Mutating a nanobody against a MORN repeat variant

The target is a MORN repeat variant from Gammaproteobacteria: MRAILFWLVLLGCSSTVHGADYLRDKSEVRSLLEGQILQGTYLRTGSAYTLEFAEDGTLRNSSGAEGRWWVNDQGQYCREWLSGRLKGNKACLDLMAEDDGGIAIYSRGKRVAEGLLTGSR

The starting binder is a nanobody (VHH): QVQLQESGGGLVQAGGSLRLSCAASGSIFGIAIMGWYRQAPGKQRELVAAINDAGGTFYANSVKGRFTISRDNAANTVYLQMNSLKPEDTAVYYCNVIIRPGKYLFGEYWGQGTQVTVSS

The site consists of target strands bearing I37, Q39, E52 and E114 to L117, with target D100 and T118 in nearby loops. The nanobody meets it with its framework and its binding loops, CDR1 to CDR3. Numbering is sequential along each chain, and residues belong to the binder unless marked as the target's. All structures and binding changes here are computed predictions, not measurements.

Round 1. What does N52R do in CDR2? Result: The variant is predicted to bind much more weakly than the starting design. N52 rests against target L116 and T118 and hydrogen-bonds to the backbone of target L117. Arginine, in a different pose, forms a salt bridge with target D100 and bonds to the backbone of target G115, but approaches the like-charged target R111. It may be too long for asparagine's niche.

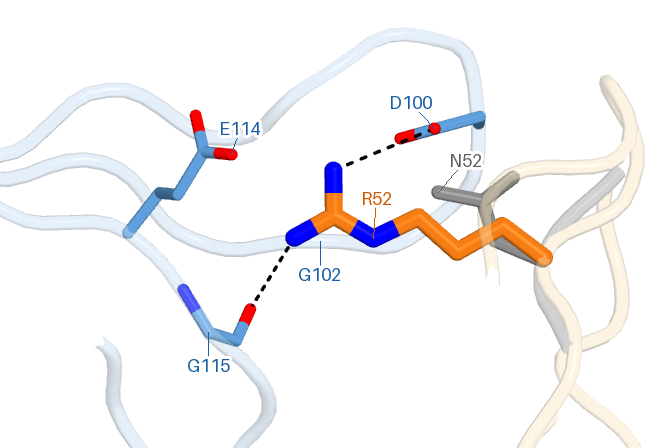
N52R near target D100, E114 and G115, with the old binder laid onto the new pose (old side chain gray, new one orange, target residues blue). Throughout, dashed lines are the polar contacts of just the one model drawn; the text counts only contacts that most of the models share.

Round 2. What happens with F58M, Y104F and L105I? Result: The predicted effect is strongly negative. In CDR2, F58 lies across target E114, G115 and L116, and methionine misses the last of these. In CDR3, position 105 loses its backbone hydrogen bond to target E52, while 104 stays peripheral. Framework L47 also leaves target Q39 and G40. No single mutation can be blamed.

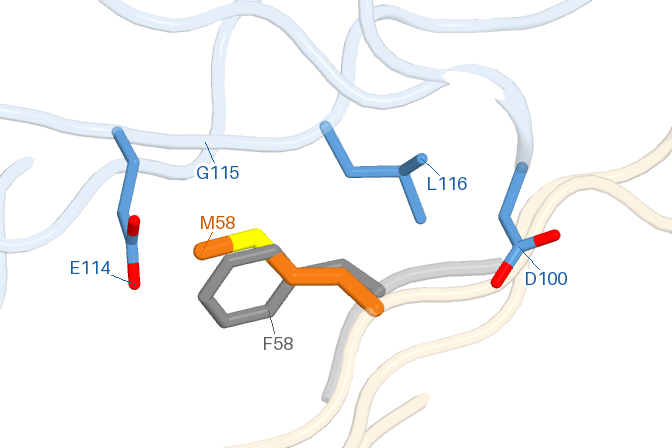
F58M beside target E114, G115 and L116.

Round 3. How do N52L, F58N and Y104R fare? Result: This is expected to be a much weaker binder. No reliable pose emerges, so the new contacts are unknown. Leucine cannot make the side-chain hydrogen bonds of N52, and asparagine lacks the broad ring of F58, so CDR2 plausibly loses its footing.

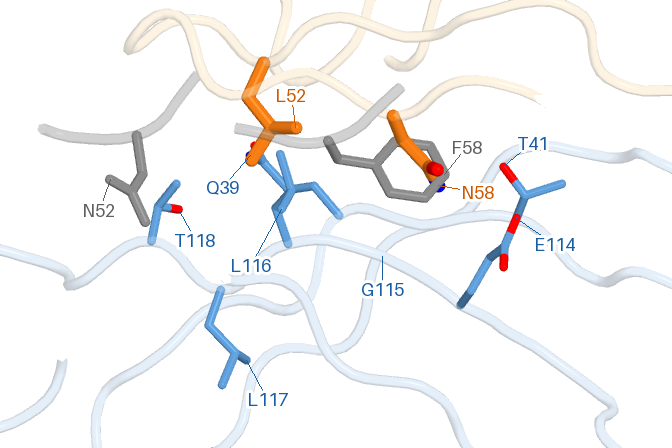
F58N and N52L with target Q39, T41 and E114 to T118.

Round 4. Does L105H make a difference in CDR3? Result: Predicted binding is essentially unchanged, and the mutation is not kept. L105 hydrogen-bonds through its backbone to target E52, whereas histidine makes no lasting contact. That bond seems to contribute little.

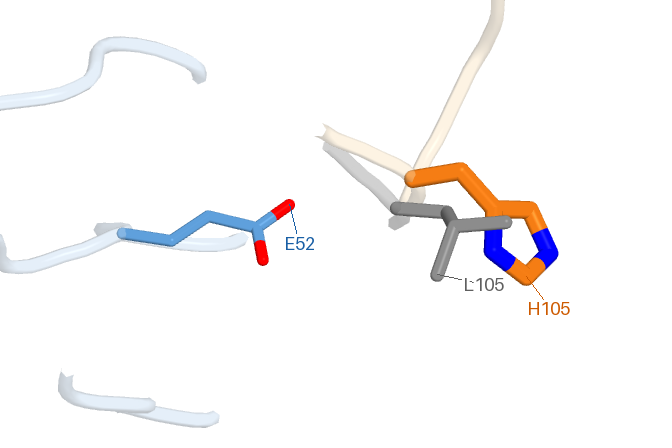
L105H beside target E52.

Round 5. What about A54G, F58L and F106Y? Result: The variant is predicted to bind more weakly. L58 keeps phenylalanine's partners, Y106 still lies against target I37 and E52, and G54 gives up only a glancing contact with target G119 and S120. Elsewhere, I33 gains target L116 while L47 loses target Q39 and G40. These shifts do not single out a cause.

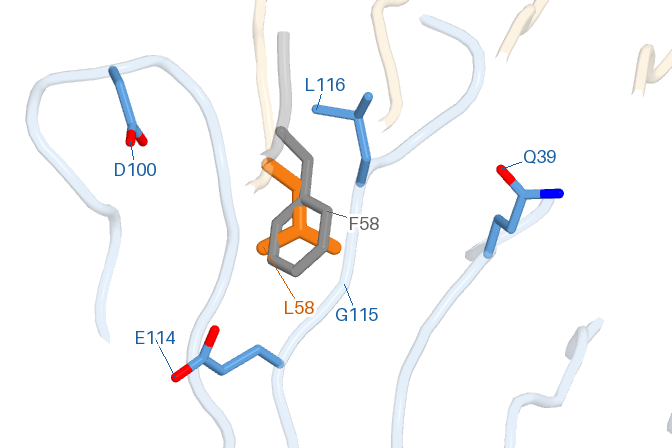
F58L with target Q39, D100 and E114 to L116.

Round 6. What follows from N96G at the base of CDR3? Result: The predicted effect is large and negative. N96 hydrogen-bonds to target Q39, which binder I33, Y37, L47 and I98 also touch. With glycine, the nanobody cannot be placed with confidence. The asparagine probably helps anchor this cluster, though glycine may also loosen the loop.

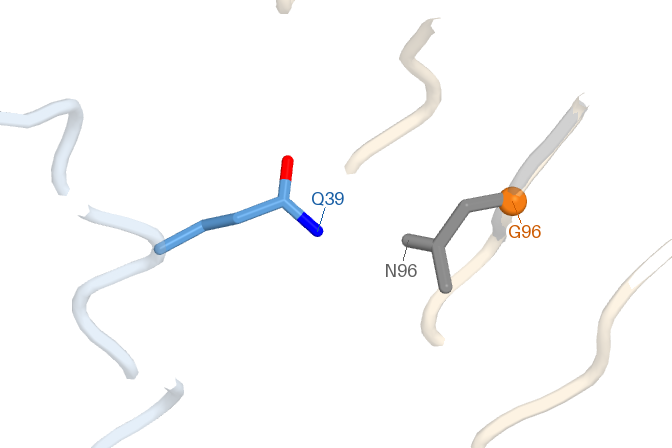
N96G and target Q39, with the variant laid onto the earlier design's pose.

Round 7. How does the design respond to I31L, N96I and R100P? Result: It is predicted to bind far more weakly, and its pose is uncertain. I31 has no stable contact to lose, but isoleucine at 96 cannot replace the hydrogen bond to target Q39. Proline removes an arginine that rests on target I37 and bonds to target Q36, T118 and the G35 backbone. Either loss could contribute.

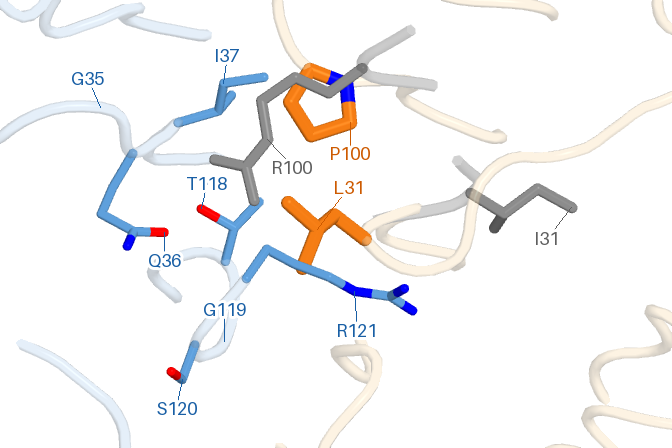
R100P and I31L near target G35 to I37 and T118 to R121, with the variant laid onto the earlier design's pose.

Round 8. What do Y59G, Y104R and E108S do together? Result: A much weaker binder is expected. G59 gains a backbone hydrogen bond to target D100 and R104 a salt bridge with target D56, while S108 sheds only faint contacts. The contacts do not explain the decline; replacing tyrosine with glycine may destabilize the nanobody around position 59.

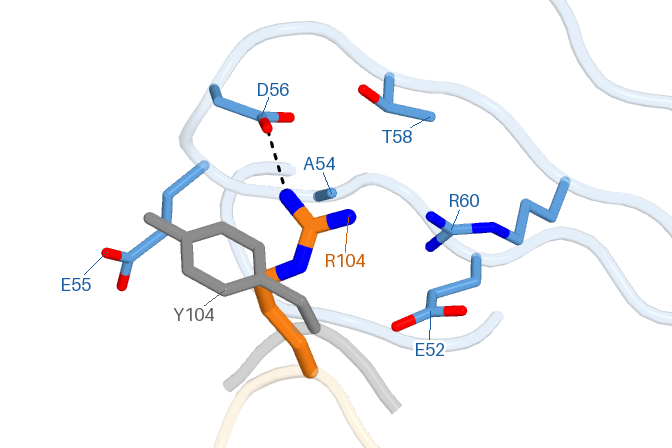
Y104R among target E52, E55, D56 and R60.

Round 9. What is the effect of F106W in CDR3? Result: The variant is predicted to bind more tightly and becomes the best design so far. Tryptophan keeps the packing against target I37 and E52, reaches target T50, and hydrogen-bonds to target E52. Its larger ring and NH donor appear to suit this partly polar patch. I33 also gains target L116, while Y37 loses its packing against target Q39.

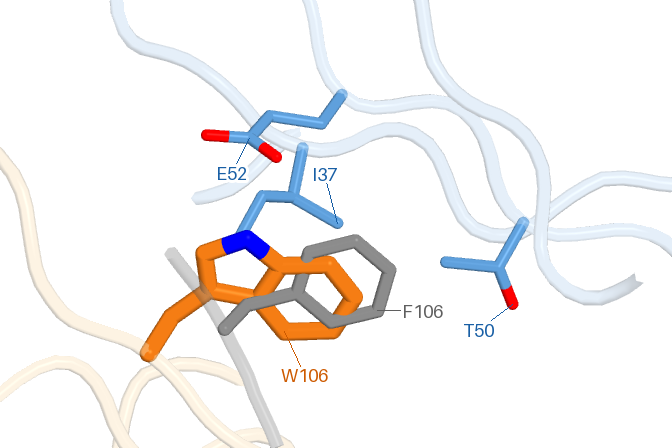
F106W with target I37, T50 and E52.

Round 10. With W106 in place, what does K103R do? Result: The predicted effect is negative. K103 in CDR3 lies against target E55 and forms a salt bridge with it. Arginine keeps the charge but finds no steady partner, and R100 loses its bond to the backbone of target G35. Positive charge alone seems insufficient.

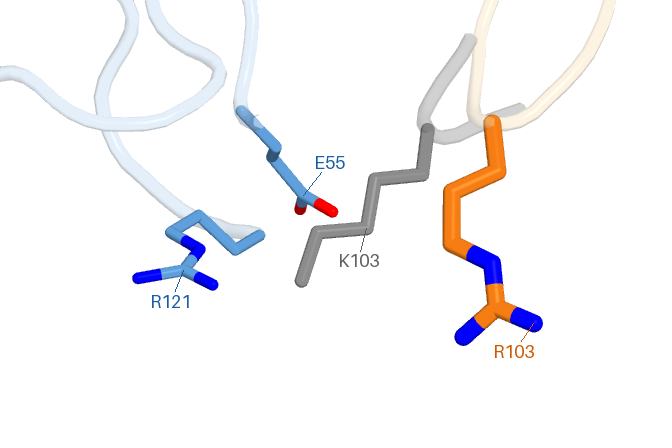
K103R with target E55 and R121.

Round 11. And K103W at the same position? Result: This is also expected to be a weaker binder. Uncharged tryptophan cannot form the salt bridge with target E55 and settles nowhere else on the target. Both replacements suggest that the lysine's pairing is useful in this design.

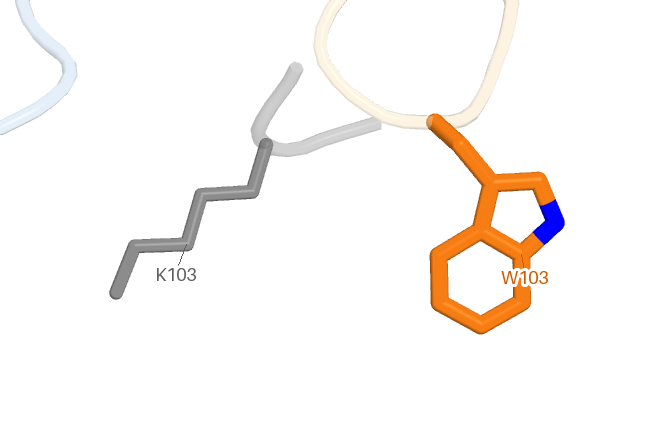
K103W, with the old binder laid onto the new pose and no target residue close enough to draw.

Round 12. What does T57H change in CDR2? Result: The predicted effect is about neutral, so T57 stays. Histidine preserves the backbone-to-backbone hydrogen bond with target D100 and adds packing against it. A main-chain bond can survive a side-chain swap, and the extra contact apparently adds little.

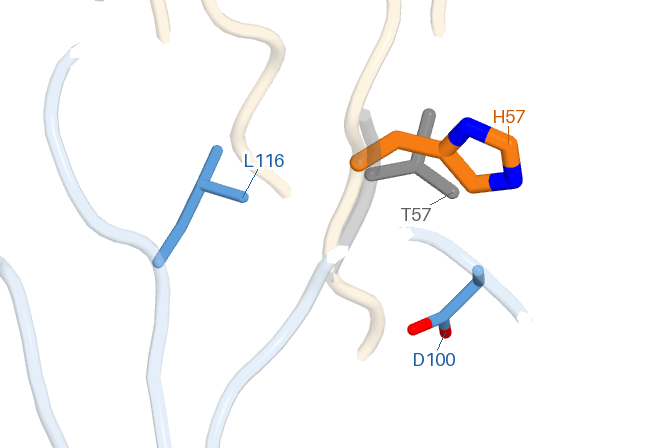
T57H beside target D100 and L116.

Round 13. How do I33G, W106F and E108Q fare? Result: The variant is predicted to bind more tightly and is now the best design so far. In CDR1, glycine gives up isoleucine's packing against target Q39, L116 and T118. The restored F106 lies against target G35, Q36, I37, E52 and G119, and Q108 hydrogen-bonds to target T50, which glutamate only grazes. Framework R45 gains a backbone bond with target A48, and N52 replaces T57 in bonding to the backbone of target D100. Less bulk may let the nanobody settle differently, but the credit cannot be divided.

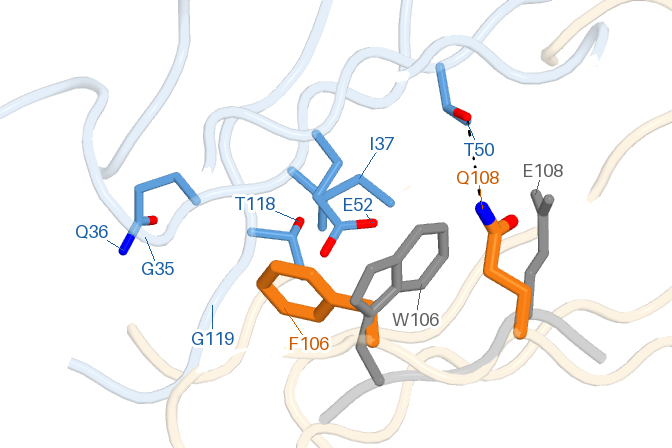
W106F and E108Q with target G35 to I37, T50, E52 and G119.

Round 14. What comes of I51L, T57E and F58M in CDR2? Result: The predicted effect is strongly negative. Positions 51 and 57 still only brush target L116, and M58 adds that residue to its contacts with target E114 and G115. Y104 gains a hydrogen bond to target E55, but L47 leaves target Q39 and F106 leaves target G119. The contacts give no clear cause, although L47 also loses packing in rounds 2 and 5, both of which replace F58.

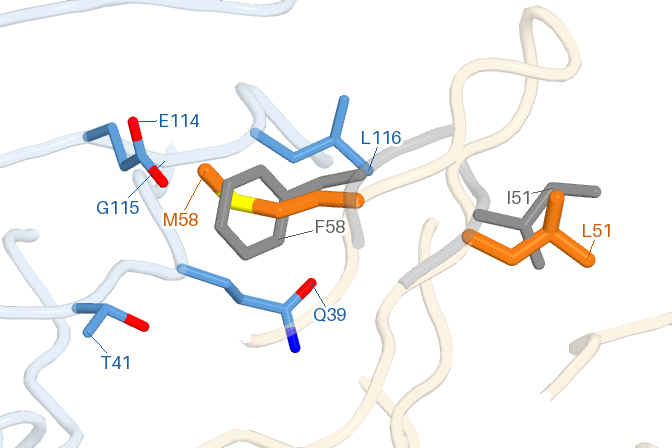
F58M and I51L with target Q39, T41 and E114 to L116.

Round 15. What if the mutations are I51S, F58N and Y104I? Result: The variant is expected to be a far weaker binder, with no dependable pose. I51 and Y104 hardly meet the target, whereas F58 covers target E114 and G115. Losing that ring may matter, as may placing a small polar serine at 51, which usually faces into the nanobody's fold.

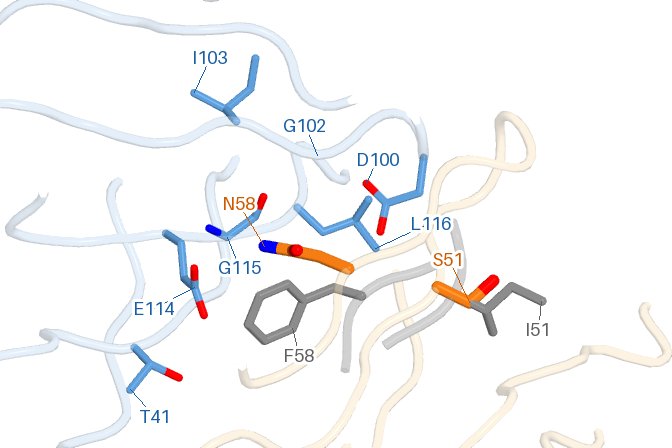
F58N and I51S near target T41, D100 and E114 to L116.

Round 16. What do A50V, I98P and R100E bring? Result: The predicted effect is positive, making this the best design so far. In CDR2, A50 touches only target L116, while the larger valine also reaches target Q39 and T118. P98 retains target I37 and Q39 but not T118, and E100 gives up arginine's contact with target G35. CDR1 gains backbone hydrogen bonds from G33 to target T118 and from G30 to target S120, as framework contacts with target S47 and A48 fall away. Valine may fill space left by I33G, though no variant tests it alone.

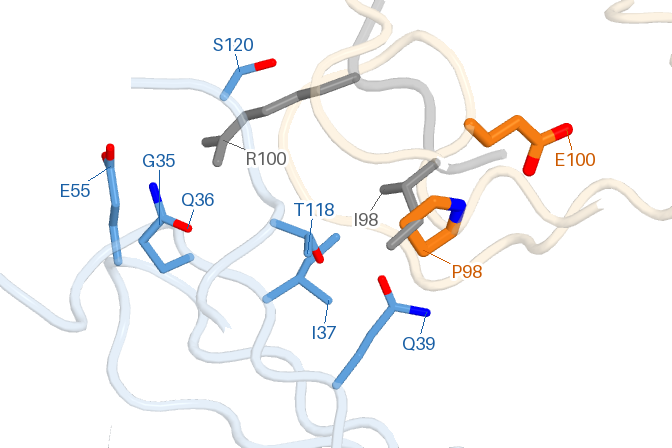
I98P and R100E with target G35 to I37, Q39, T118 and S120.

Round 17. How do G33P, I51L and N96Q affect this design? Result: It is predicted to bind much more weakly. Q96 still hydrogen-bonds to target Q39, and L51 remains marginal. P33 touches target T118 but loses the backbone bond, plausibly because proline has no backbone NH. G30 and A32 part from target S120, and the returning framework contacts with target S47 and A48 apparently do not compensate.

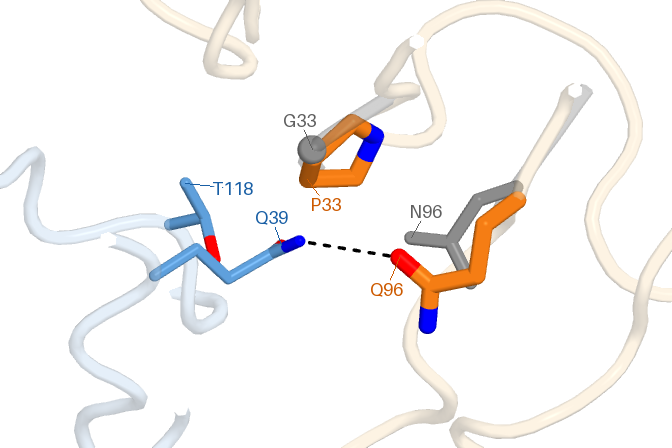
N96Q and G33P beside target Q39 and T118.

Round 18. What happens with N52T, A54T and G56P in CDR2? Result: A much weaker binder is expected. N52 bonds to the backbones of target D100 and L117 and rests on target L116 and T118; threonine keeps only target L116. Positions 54 and 56 make little contact before or after, though proline could distort the loop. G33 and V50 also lose target T118, suggesting that the disturbance spreads.

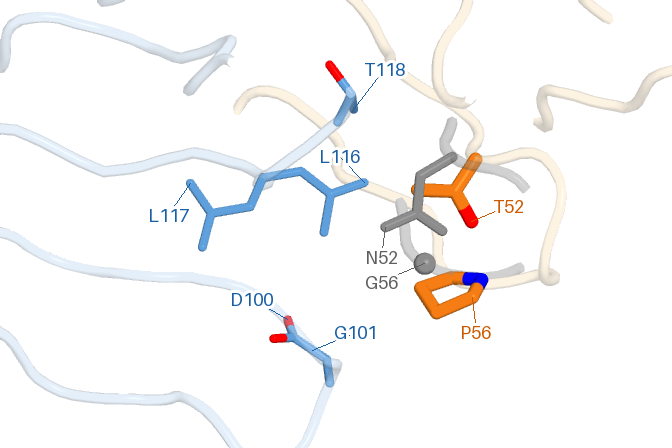
N52T and G56P with target D100, G101 and L116 to T118.

The best design overall comes from round 16, carries I33G, A50V, I98P, R100E and E108Q, and is predicted to bind far more tightly than the start, with a confidently modelled interface: QVQLQESGGGLVQAGGSLRLSCAASGSIFGIAGMGWYRQAPGKQRELVAVINDAGGTFYANSVKGRFTISRDNAANTVYLQMNSLKPEDTAVYYCNVPIEPGKYLFGQYWGQGTQVTVSS

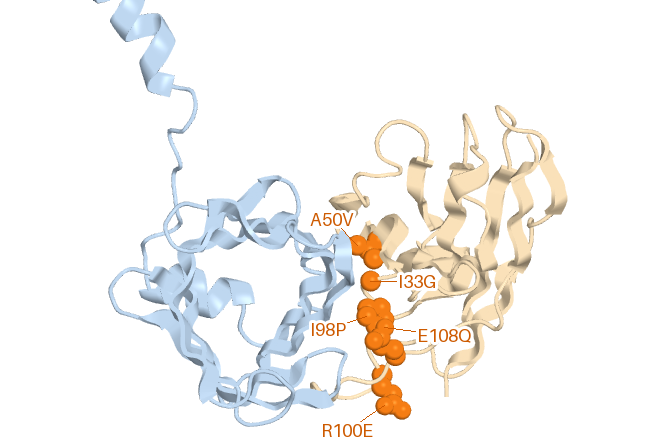
The final complex, with the target pale blue, the binder pale orange and side chains that differ from the start as orange spheres.

What does this target want from a binder? The predictions favor one that surrounds target Q39 and follows the target's chain from E114 to S120. Around target Q39, Y37 and N96 supply hydrogen bonds, while nonpolar L47, V50 and P98 supply packing. Along the other stretch, they favor an aromatic F58, a compact N52 whose amide bonds to the target's backbone, and a glycine at 33 whose own backbone meets target T118. The evidence for 33, 50, 58 and 98 comes only from combined mutations.

At the edges, the predictions favor lysine at 103 over arginine or tryptophan, and an aromatic residue at 106, whose partners shift to target R60 and S62 in the final design. They argue against replacing N52, F58 or N96, and against the combinations that put proline at 33 or 56, even though proline is accommodated at 98. A new salt bridge is no guarantee either: the variants that gain one in rounds 1 and 8 are predicted to bind much more weakly.